The target is MobB, a molybdopterin-guanine dinucleotide biosynthesis protein from Alkalihalobacillus. Its site is a helical patch of acidic and nonpolar residues bordered by loops, and the binder is a nanobody.

Target sequence: MDNGLNTWQISGFSNRGKTTLIEGILRKSKKRGLSIATIKHHGHGKKLAALDTGKDSWKHRQAGAVGSAVLAAETLQIQISKPTEWQLEDLLPLYEQADLDVILLEGYKNKTYPKLVLLKEEADLVLLSELTNIQAVVVWEKNLSGQIEDKPVFFINDVDEISEWLFKQWGV

Starting nanobody: QVQLVESGGGLVQAGGSLRLSCAASGSDIKDYPLGWYRQAPGKQRELVAAISTKSNTAYADSVKGRFTLSRDNAKNTVYLQMNSLKPEDTAVYYCNVLDDYQYWGQGTQVTVSS

Structure prediction before any mutation:
């Protein structure tokens, strides 16, 4: 159950403002003293760019290591590959070590965590029938808000209001 | 690893009809929510029609009542029936899964003449 750790999704189609909204929520949460980590689903067919190109850890992987980790004071960097797909739940035990208040997931539409759903265009409304456990909807335009029933509706630019609502849902 | 191929575009007079097809391979199309997008010259790509895994549909205002999505699971194909076509519907049309990532094929050109 939710013994003080909340895992929530920010979901929506590409280019609907997910990253920008998450950044705003994170800035507000930091001012409140919350410890939050994020997980993002990287799209199929794209390789991750290595952040450590040219460093010793990168050289280890180029030489054949399937993974490398660097521990530097309070910071942990890991890159690791396996023959099968990594699952979101494979990462959660590691994040439990970080004494977090919240985990925010960008995307992962098929997961059933509580979520905000971002809608920009009329056809985006299909997500309301596709996704589960929708707690609120964030819209770009007023004309979409009238088509949403039985859920709170926020505008994309109202980051303060969205964040305060989330803090109440998280019990913080 | 689902592969999607668009077809059915062409040149048509205003008021005419076309049916676009989105054929899937590598996975069952019924397991994916799907959308038709279009991109006119000099414009951003927009989602015009979408179908959920539960067969619910939604449409952009500009095409409501004129475009109809349907799914044929036996043929592993989604269709976009486009009626009462207008010159403003001229675009390259793309089919894609509705998830957190998107990659785009070549699309199918629809040209509506006056």
């Amino acid at each position: 159950m939710d013994n003080g750790l909340n895992t929530w999704q920010i979901s929506g189609f590409s280019n609907r403002g997910k990253t920008t909204l998450i950044e705003g929520i994170l800035r507000k949460s930091k001012k409140r003293g919350l410890s939050i980590a994020t997980i993002k689903h990287h799209g199929h067919g794209k390789k991750l760019a290595a952040l450590d190109t040219g460093k010793d850890s990168w050289k280890h992987r180029q030489a054949g290591a399937v993974g490398s980790a660097v521990l530097a004071a309070e910071t942990l960097q890991i890159q690791i590959s396996k023959p099968t797909e990594w699952q979101l739940e494979d990462l959660l035990p590691l994040y439990e070590q970080a004494d977090l208040d919240v985990i925010l997931l960008e995307g992962y539409k098929n997961k059933t965590y509580p979520k905000l759903v971002l809608l920009k265009e009329e056809a985006d409304l299909v997500l309301l029938s596709e996704l589960t456990n929708i707690q609120a909807v964030v819209v770009w335009e007023k004309n979409l808000s009238g088509q949403i029933e039985d859920k709170p509706v926020f505008f994309i630019n109202d980051v303060d209001e969205i964040s305060e609502w989330l803090f109440k849902q998280w019990g913080v | 690893q689902v592969q999607l191929v668009e077809s059915g575009g062409g040149l048509v007079q205003a008021g005419g009809s076309l049916r676009l097809s989105c054929a899937a391979s590598g996975s069952d199309i019924k397991d994916y929510p799907l959308g038709w997008y279009r991109q006119a010259p000099g414009k951003q790509r927009e989602l015009v029609a979408a179908i959920s895994t539960k067969s619910n549909t939604a449409y952009a205002d500009s095409v409501k009542g004129r475009f109809t999505l349907s799914r044929d699971n036996a043929k592993n194909t989604v269709y976009l029936q486009m009626n009462s076509l207008k010159p403003e519907d001229t675009a390259v049309y793309y089919c894609n899964v509705l998830d957190d990532y998107q990659y785009w094929g070549q699309g199918t050109q629809v040209t509506v003449s006056s």

Numbering runs sequentially along each chain, without an antibody scheme. At the start, the nanobody's CDR2 loop lies along target A123, L125, V126, S129 and E130. CDR1 also meets E130, while CDR3 reaches target F13, H44 and K109.

Each round modifies the baseline, the best design so far. All structures and effects come from computational prediction, and none has been confirmed by experiment.

## Round 1: positions 53 and 56

What does T53→S + N56→R do in CDR2?

Prediction: The pair is expected to hurt. Binder T53 rests against target E130 and hydrogen-bonds to it through both backbone and side chain, while binder N56 touches target S129. The variant cannot be placed reliably, so its contacts are unknown. Either serine's missing methyl group or arginine's bulk could be responsible. The baseline stays.

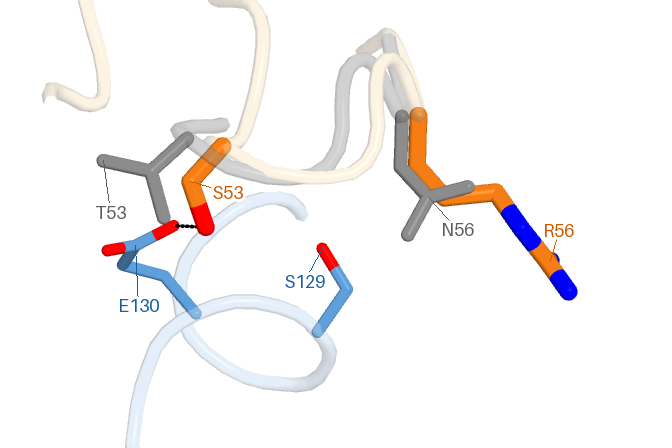
T53→S + N56→R beside target S129 and E130, with old side chains in gray, new ones in orange and target residues in blue. Dashes in these pictures mark polar contacts in a single prediction; the text follows the consensus of the predictions, so the two can differ.

## Round 2: positions 51 and 53

How does CDR2 respond to I51→Y + T53→R?

Prediction: Predicted binding is much weaker, and neither substitution is kept. Binder I51 only grazes target V126, whereas binder T53 holds target E130. The variant has no dependable pose. Arginine might seem a natural partner for glutamate, but its long chain may fit poorly where threonine sits close. The tyrosine could also be at fault.

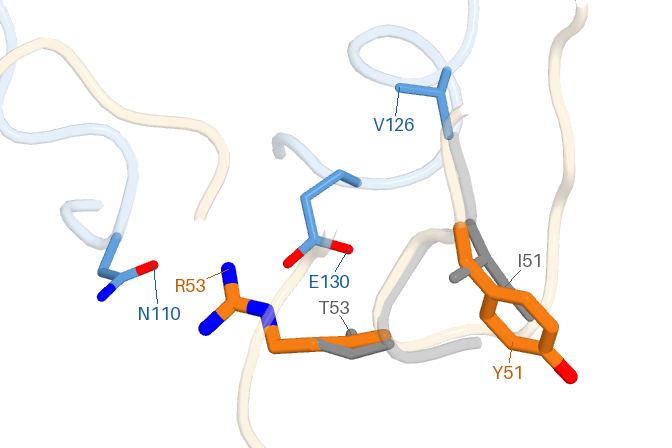
I51→Y + T53→R, laid onto the earlier pose, with target N110, V126 and E130.

## Round 3: positions 33 and 52

What follows from P33→I + S52→N, in CDR1 and CDR2?

Prediction: Predicted binding is stronger. Both old residues lean on target E130 alone. Binder I33 keeps that contact and reaches the nonpolar target residues F13 and L127. Binder N52 sits against target V126 and E130, hydrogen-bonding to S129 and the V126 backbone, and binder N56 gains a hydrogen bond to S129 too.

A hydrophobic side chain on a hydrophobic patch and an amide that reaches polar partners both plausibly contribute, though their shares cannot be separated. Both join the baseline.

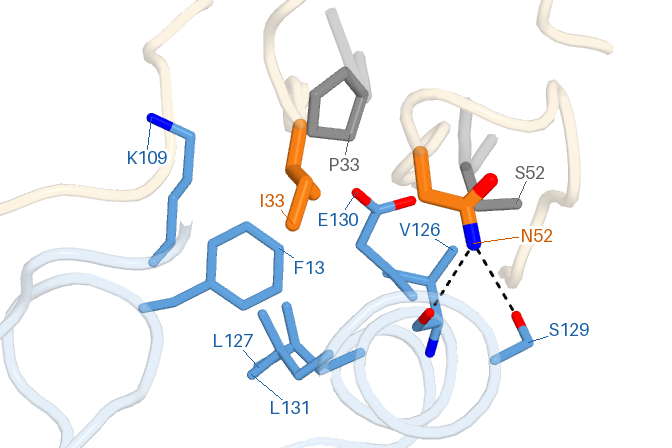
P33→I + S52→N among target F13, V126, L127, S129 and E130.

## Round 4: position 102

Does removing a CDR3 side chain with Q102→G matter?

Prediction: It is expected to help, and it is carried forward. Binder Q102 only brushes target S14, N15 and H44, and glycine is similarly loose beside target G43, H44 and G45. The new contacts arise at binder D99, which now meets target G107 and hydrogen-bonds to the backbone of target K109. Glycine's flexibility may let the loop settle differently.

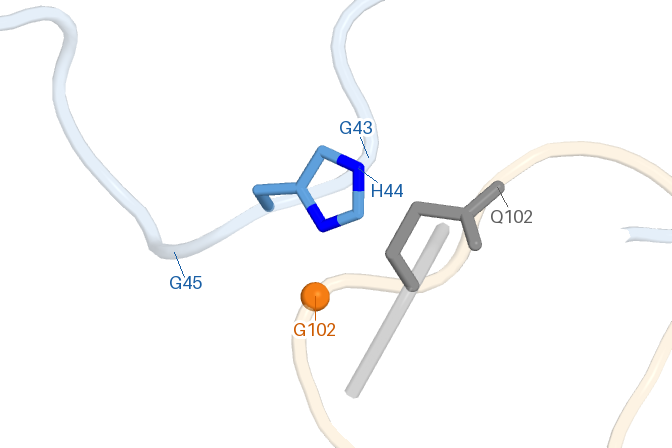
Q102→G near target G43, H44 and G45, with the old binder laid onto the new pose.

## Round 5: positions 100 and 101

What happens when CDR3 takes D100→G + Y101→P?

Prediction: Predicted binding is stronger. Binder D100, which starts out salt-bridged to target K109, by now only skims the target, as does binder Y101. Their replacements do little directly: G100 has no lasting contact, and P101 just reaches target G43.

Elsewhere, binder D99 gains a salt bridge to target K109, binder A50 meets target A123, and binder A58 meets target L125. Binder E46 also escapes the like charge of target E121. These changes may outweigh the packing lost between binder I33 and target L127, and between binder L47 and target F13. The baseline takes both substitutions.

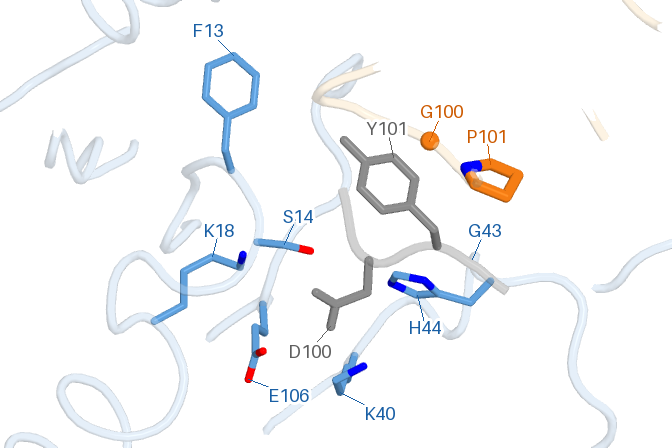
D100→G + Y101→P with target F13, S14, G43 and H44.

## Round 6: positions 54 and 59

What if CDR2's lysine is relocated by K54→S + Y59→K?

Prediction: The move is expected to hurt, so the baseline stands. Binder K54 lightly touches target S129 and E130, and serine brushes only E130. Binder position 59 stays at the fringe of target E122 and A123 with either residue. Such faint contacts do not explain the result.

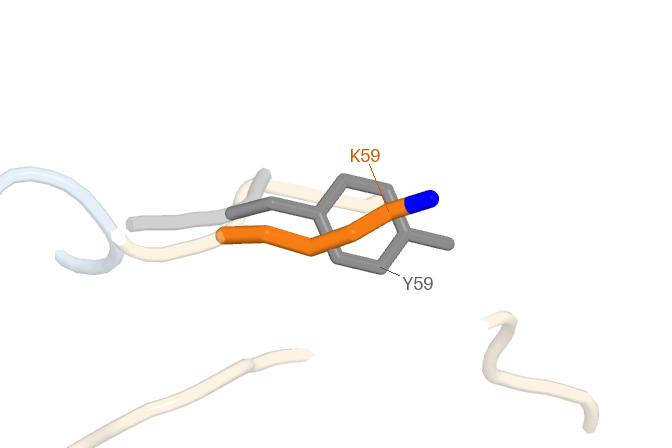
Y59→K, with no target residue close enough to be drawn.

## Round 7: positions 58 and 59

How do the larger side chains of A58→N + Y59→W fare in CDR2?

Prediction: Predicted binding is weaker, and the pair is dropped. Binder A58 lies against target A123 and L125. Asparagine keeps both and adds target V126, including a hydrogen bond to its backbone. Binder W59 remains as peripheral as the tyrosine. Burying a polar amide on this nonpolar surface may cost more than the bond returns, although tryptophan's part is unresolved.

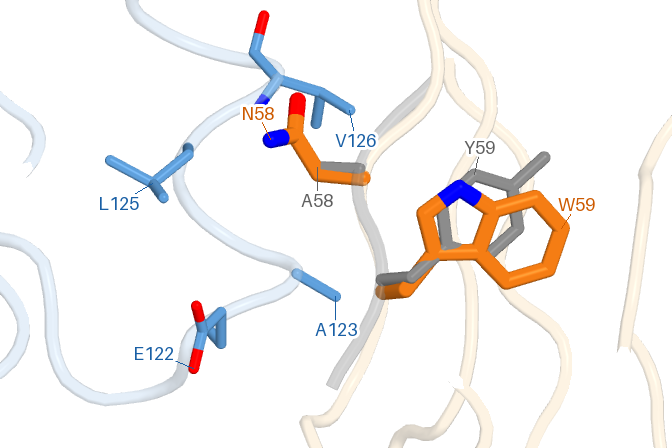
A58→N + Y59→W beside target E122, A123, L125 and V126.

## Round 8: positions 58 and 99

What is the effect of A58→Y + D99→G, in CDR2 and CDR3?

Prediction: Together they are expected to hurt greatly. Binder Y58 keeps target A123 but trades L125 for E122. Binder G99 gives up the salt bridge to target K109 and merely grazes target F13 and S14. Binder L47 and A50 also lose their packing on the helical patch, though binder K54 gains a hydrogen bond to the backbone of target E130. Crowding and lost charge pairing are both plausible causes. Neither substitution is kept.

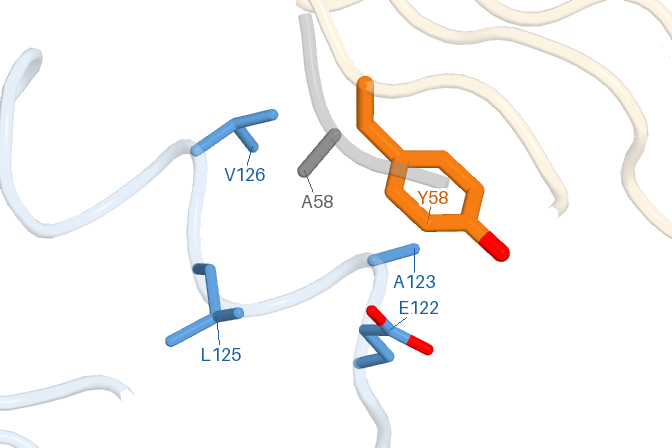
A58→Y with target E122, A123, L125 and V126.

## Round 9: positions 33 and 50

Where does I33→M + A50→Y, in CDR1 and CDR2, lead?

Prediction: Predicted binding is far weaker, leaving the baseline unchanged. Binder I33 normally contacts target F13 and E130, and binder A50 fits against target A123 and V126. No trustworthy pose emerges for the variant. A tyrosine ring may not fit in the space of alanine's methyl group, but the methionine may contribute as well.

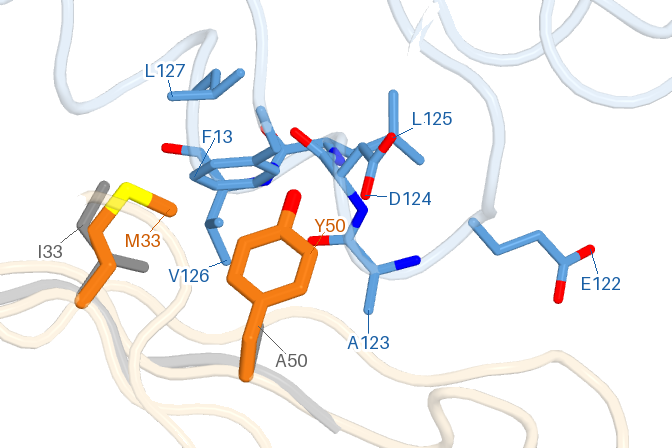
I33→M + A50→Y, laid onto the earlier pose, with target F13, A123, V126 and L127.

## Round 10: positions 52 and 56

What comes of replacing CDR2's asparagines with N52→Y + N56→G?

Prediction: This is expected to hurt badly, and both asparagines stay. In the baseline, each hydrogen-bonds to target S129, and binder N52 also bonds to the backbone of target V126. The variant's placement is uncertain. Neither a bulky ring nor glycine is likely to reproduce that short-range polar network.

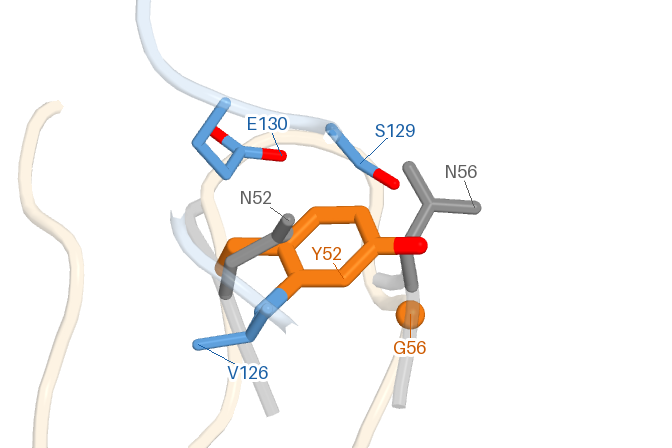
N52→Y + N56→G near target V126, S129 and E130.

## Round 11: position 53

What does T53→P do on its own in CDR2?

Prediction: It makes predicted binding much weaker and is set aside. Binder T53 uses both backbone and side chain to hydrogen-bond with target E130, while the proline variant has no reliable pose. Proline lacks both a backbone NH and a hydroxyl, so it cannot donate to a carboxylate, and it may also bend the loop. Serine and arginine appear in weaker-scoring pairs too, which suggests that threonine's shape may matter alongside its donors.

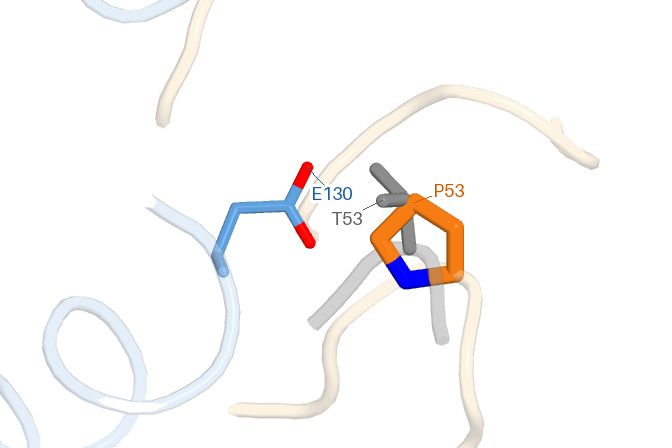
T53→P beside target E130.

## Round 12: positions 33 and 54

How does I33→L + K54→R play out in CDR1 and CDR2?

Prediction: Predicted binding is far weaker, and the baseline holds. Binder L33 retains isoleucine's contacts with target F13 and E130 and adds V126. Binder R54, like the lysine, only skirts target S129 and E130, now brushing T132 as well. Binder L47, A58 and L98 gain packing, while binder A50 loses target A123. These contacts do not account for so large a drop.

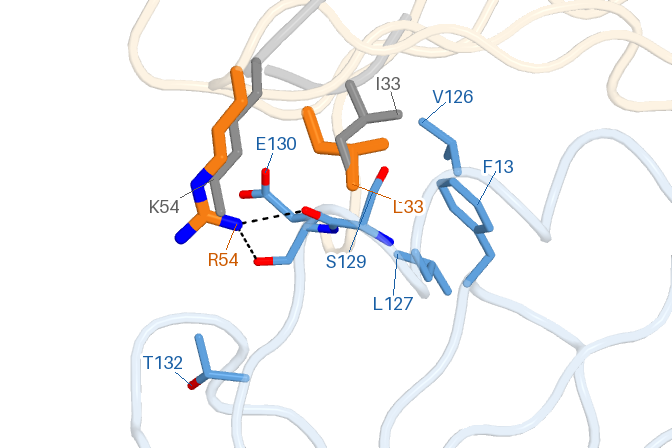
I33→L + K54→R with target F13, V126, S129, E130 and T132.

## Round 13: position 100

Does G100→L in CDR3 make a difference?

Prediction: Leucine is expected to hurt, so glycine remains. Neither residue holds a steady contact with the target, and the only gain is binder D99 touching target F13. The cause may lie in loop shape or an exposed hydrophobic side chain, but the contacts leave this open.

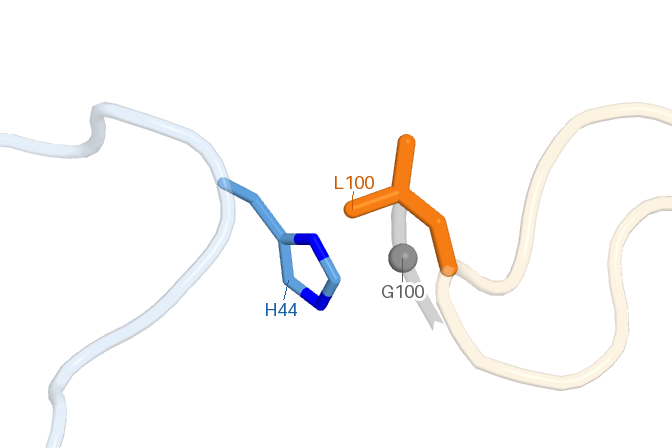
G100→L near target H44.

## Round 14: positions 33 and 59

What about I33→L + Y59→F, in CDR1 and CDR2?

Prediction: Predicted binding is weaker, and the pair is discarded. Binder L33 meets target F13 and E130 just as isoleucine does, and binder F59 is as marginal to target E122 and A123 as tyrosine. The contacts offer no explanation. Leucine is shared with round 12, which casts suspicion on it without isolating it.

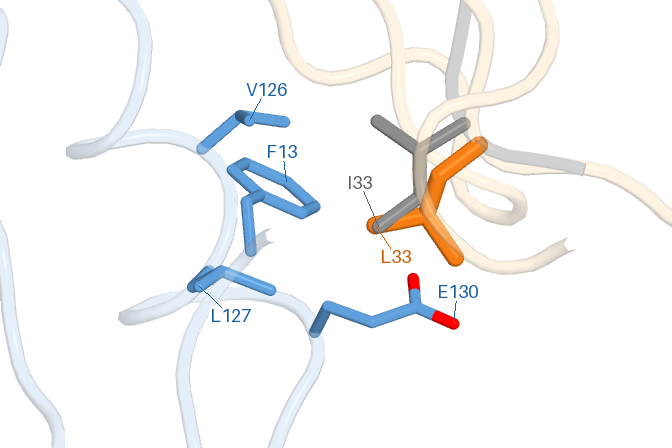
I33→L among target F13, V126, L127 and E130.

## Round 15: position 33

How does I33→M behave alone in CDR1?

Prediction: It is expected to hurt, and isoleucine stays. Methionine keeps target F13 and E130 and extends to K109 and L127, but binder A50 loses target A123. Touching more residues need not mean fitting better, and the stiffer, β-branched isoleucine may seat this region more precisely. The drop is smaller than in round 9, suggesting that A50→Y adds harm there.

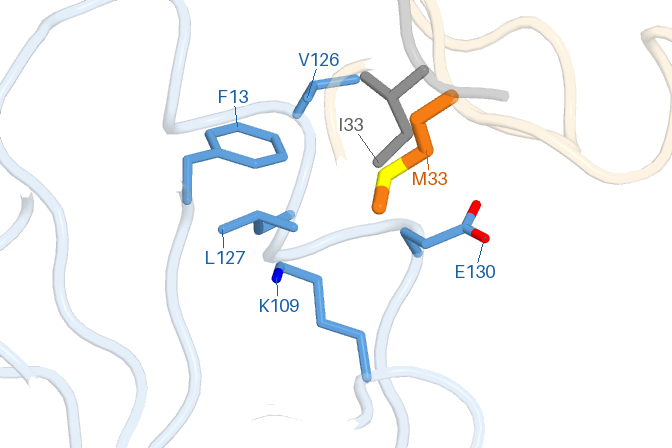
I33→M with target F13, K109, V126, L127 and E130.

## Round 16: positions 51 and 98

What results from I51→K + L98→Y, in CDR2 and CDR3?

Prediction: Predicted binding is much weaker, and neither is adopted. Binder L98 rests on target F13. Tyrosine additionally reaches target G12, K109 and L127, hydrogen-bonding to the G12 backbone. However, the pose shifts, and binder N56 and A58 lose their packing on target S129 and L125, respectively. Binder K51 loses isoleucine's slight touch on target V126. The ring may lever CDR2 out of position, or the lysine may disturb that loop directly.

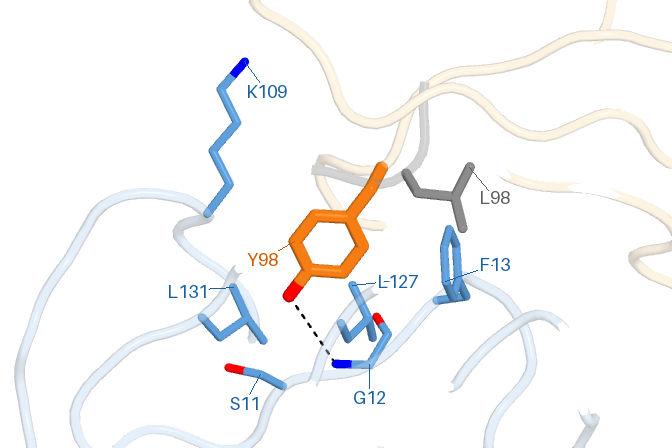
L98→Y near target G12, F13, K109 and L127, with the old binder laid onto the new pose.

## The resulting design

The best design carries P33→I + S52→N + D100→G + Y101→P + Q102→G, from rounds 3, 4 and 5. Its predicted binding is far stronger than the starting nanobody's, and its interface is modelled with confidence.

Final sequence: QVQLVESGGGLVQAGGSLRLSCAASGSDIKDYILGWYRQAPGKQRELVAAINTKSNTAYADSVKGRFTLSRDNAKNTVYLQMNSLKPEDTAVYYCNVLDGPGYWGQGTQVTVSS

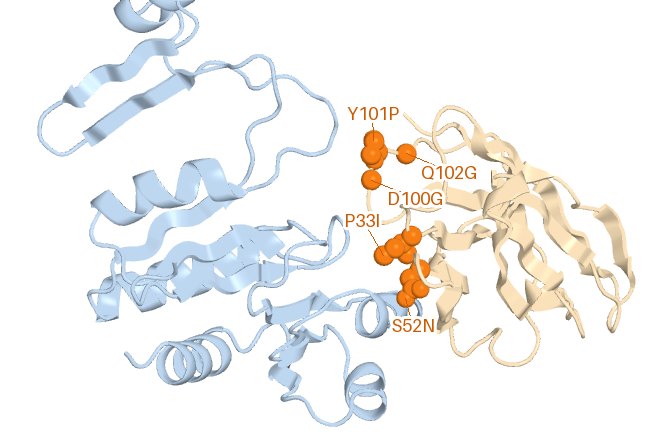
The whole final complex, with the target in pale blue, the binder in pale orange and side chains that differ from the start as orange spheres.

## What MobB wants from a binder

The predictions favor compact hydrogen-bonding residues in CDR2: N52 for target S129 and the V126 backbone, T53 for target E130, and N56 for target S129. They favor small nonpolar side chains at binder positions 50 and 58, against target A123, L125 and V126, and binder I33 and L98 against target F13. In CDR3, they favor an acidic D99 paired with target K109, followed by a glycine-proline-glycine stretch that probably acts through loop shape.

The clearest things to avoid in the binder, each tested alone, are proline at 53, methionine at 33 and leucine at 100. Paired substitutions also argue, less directly, against aromatic rings at 50, 52, 58 and 98, leucine at 33, and removing the charge at 99. Extra contacts are a poor guide here, and the predictions favor keeping CDR2 closely seated on the helical patch.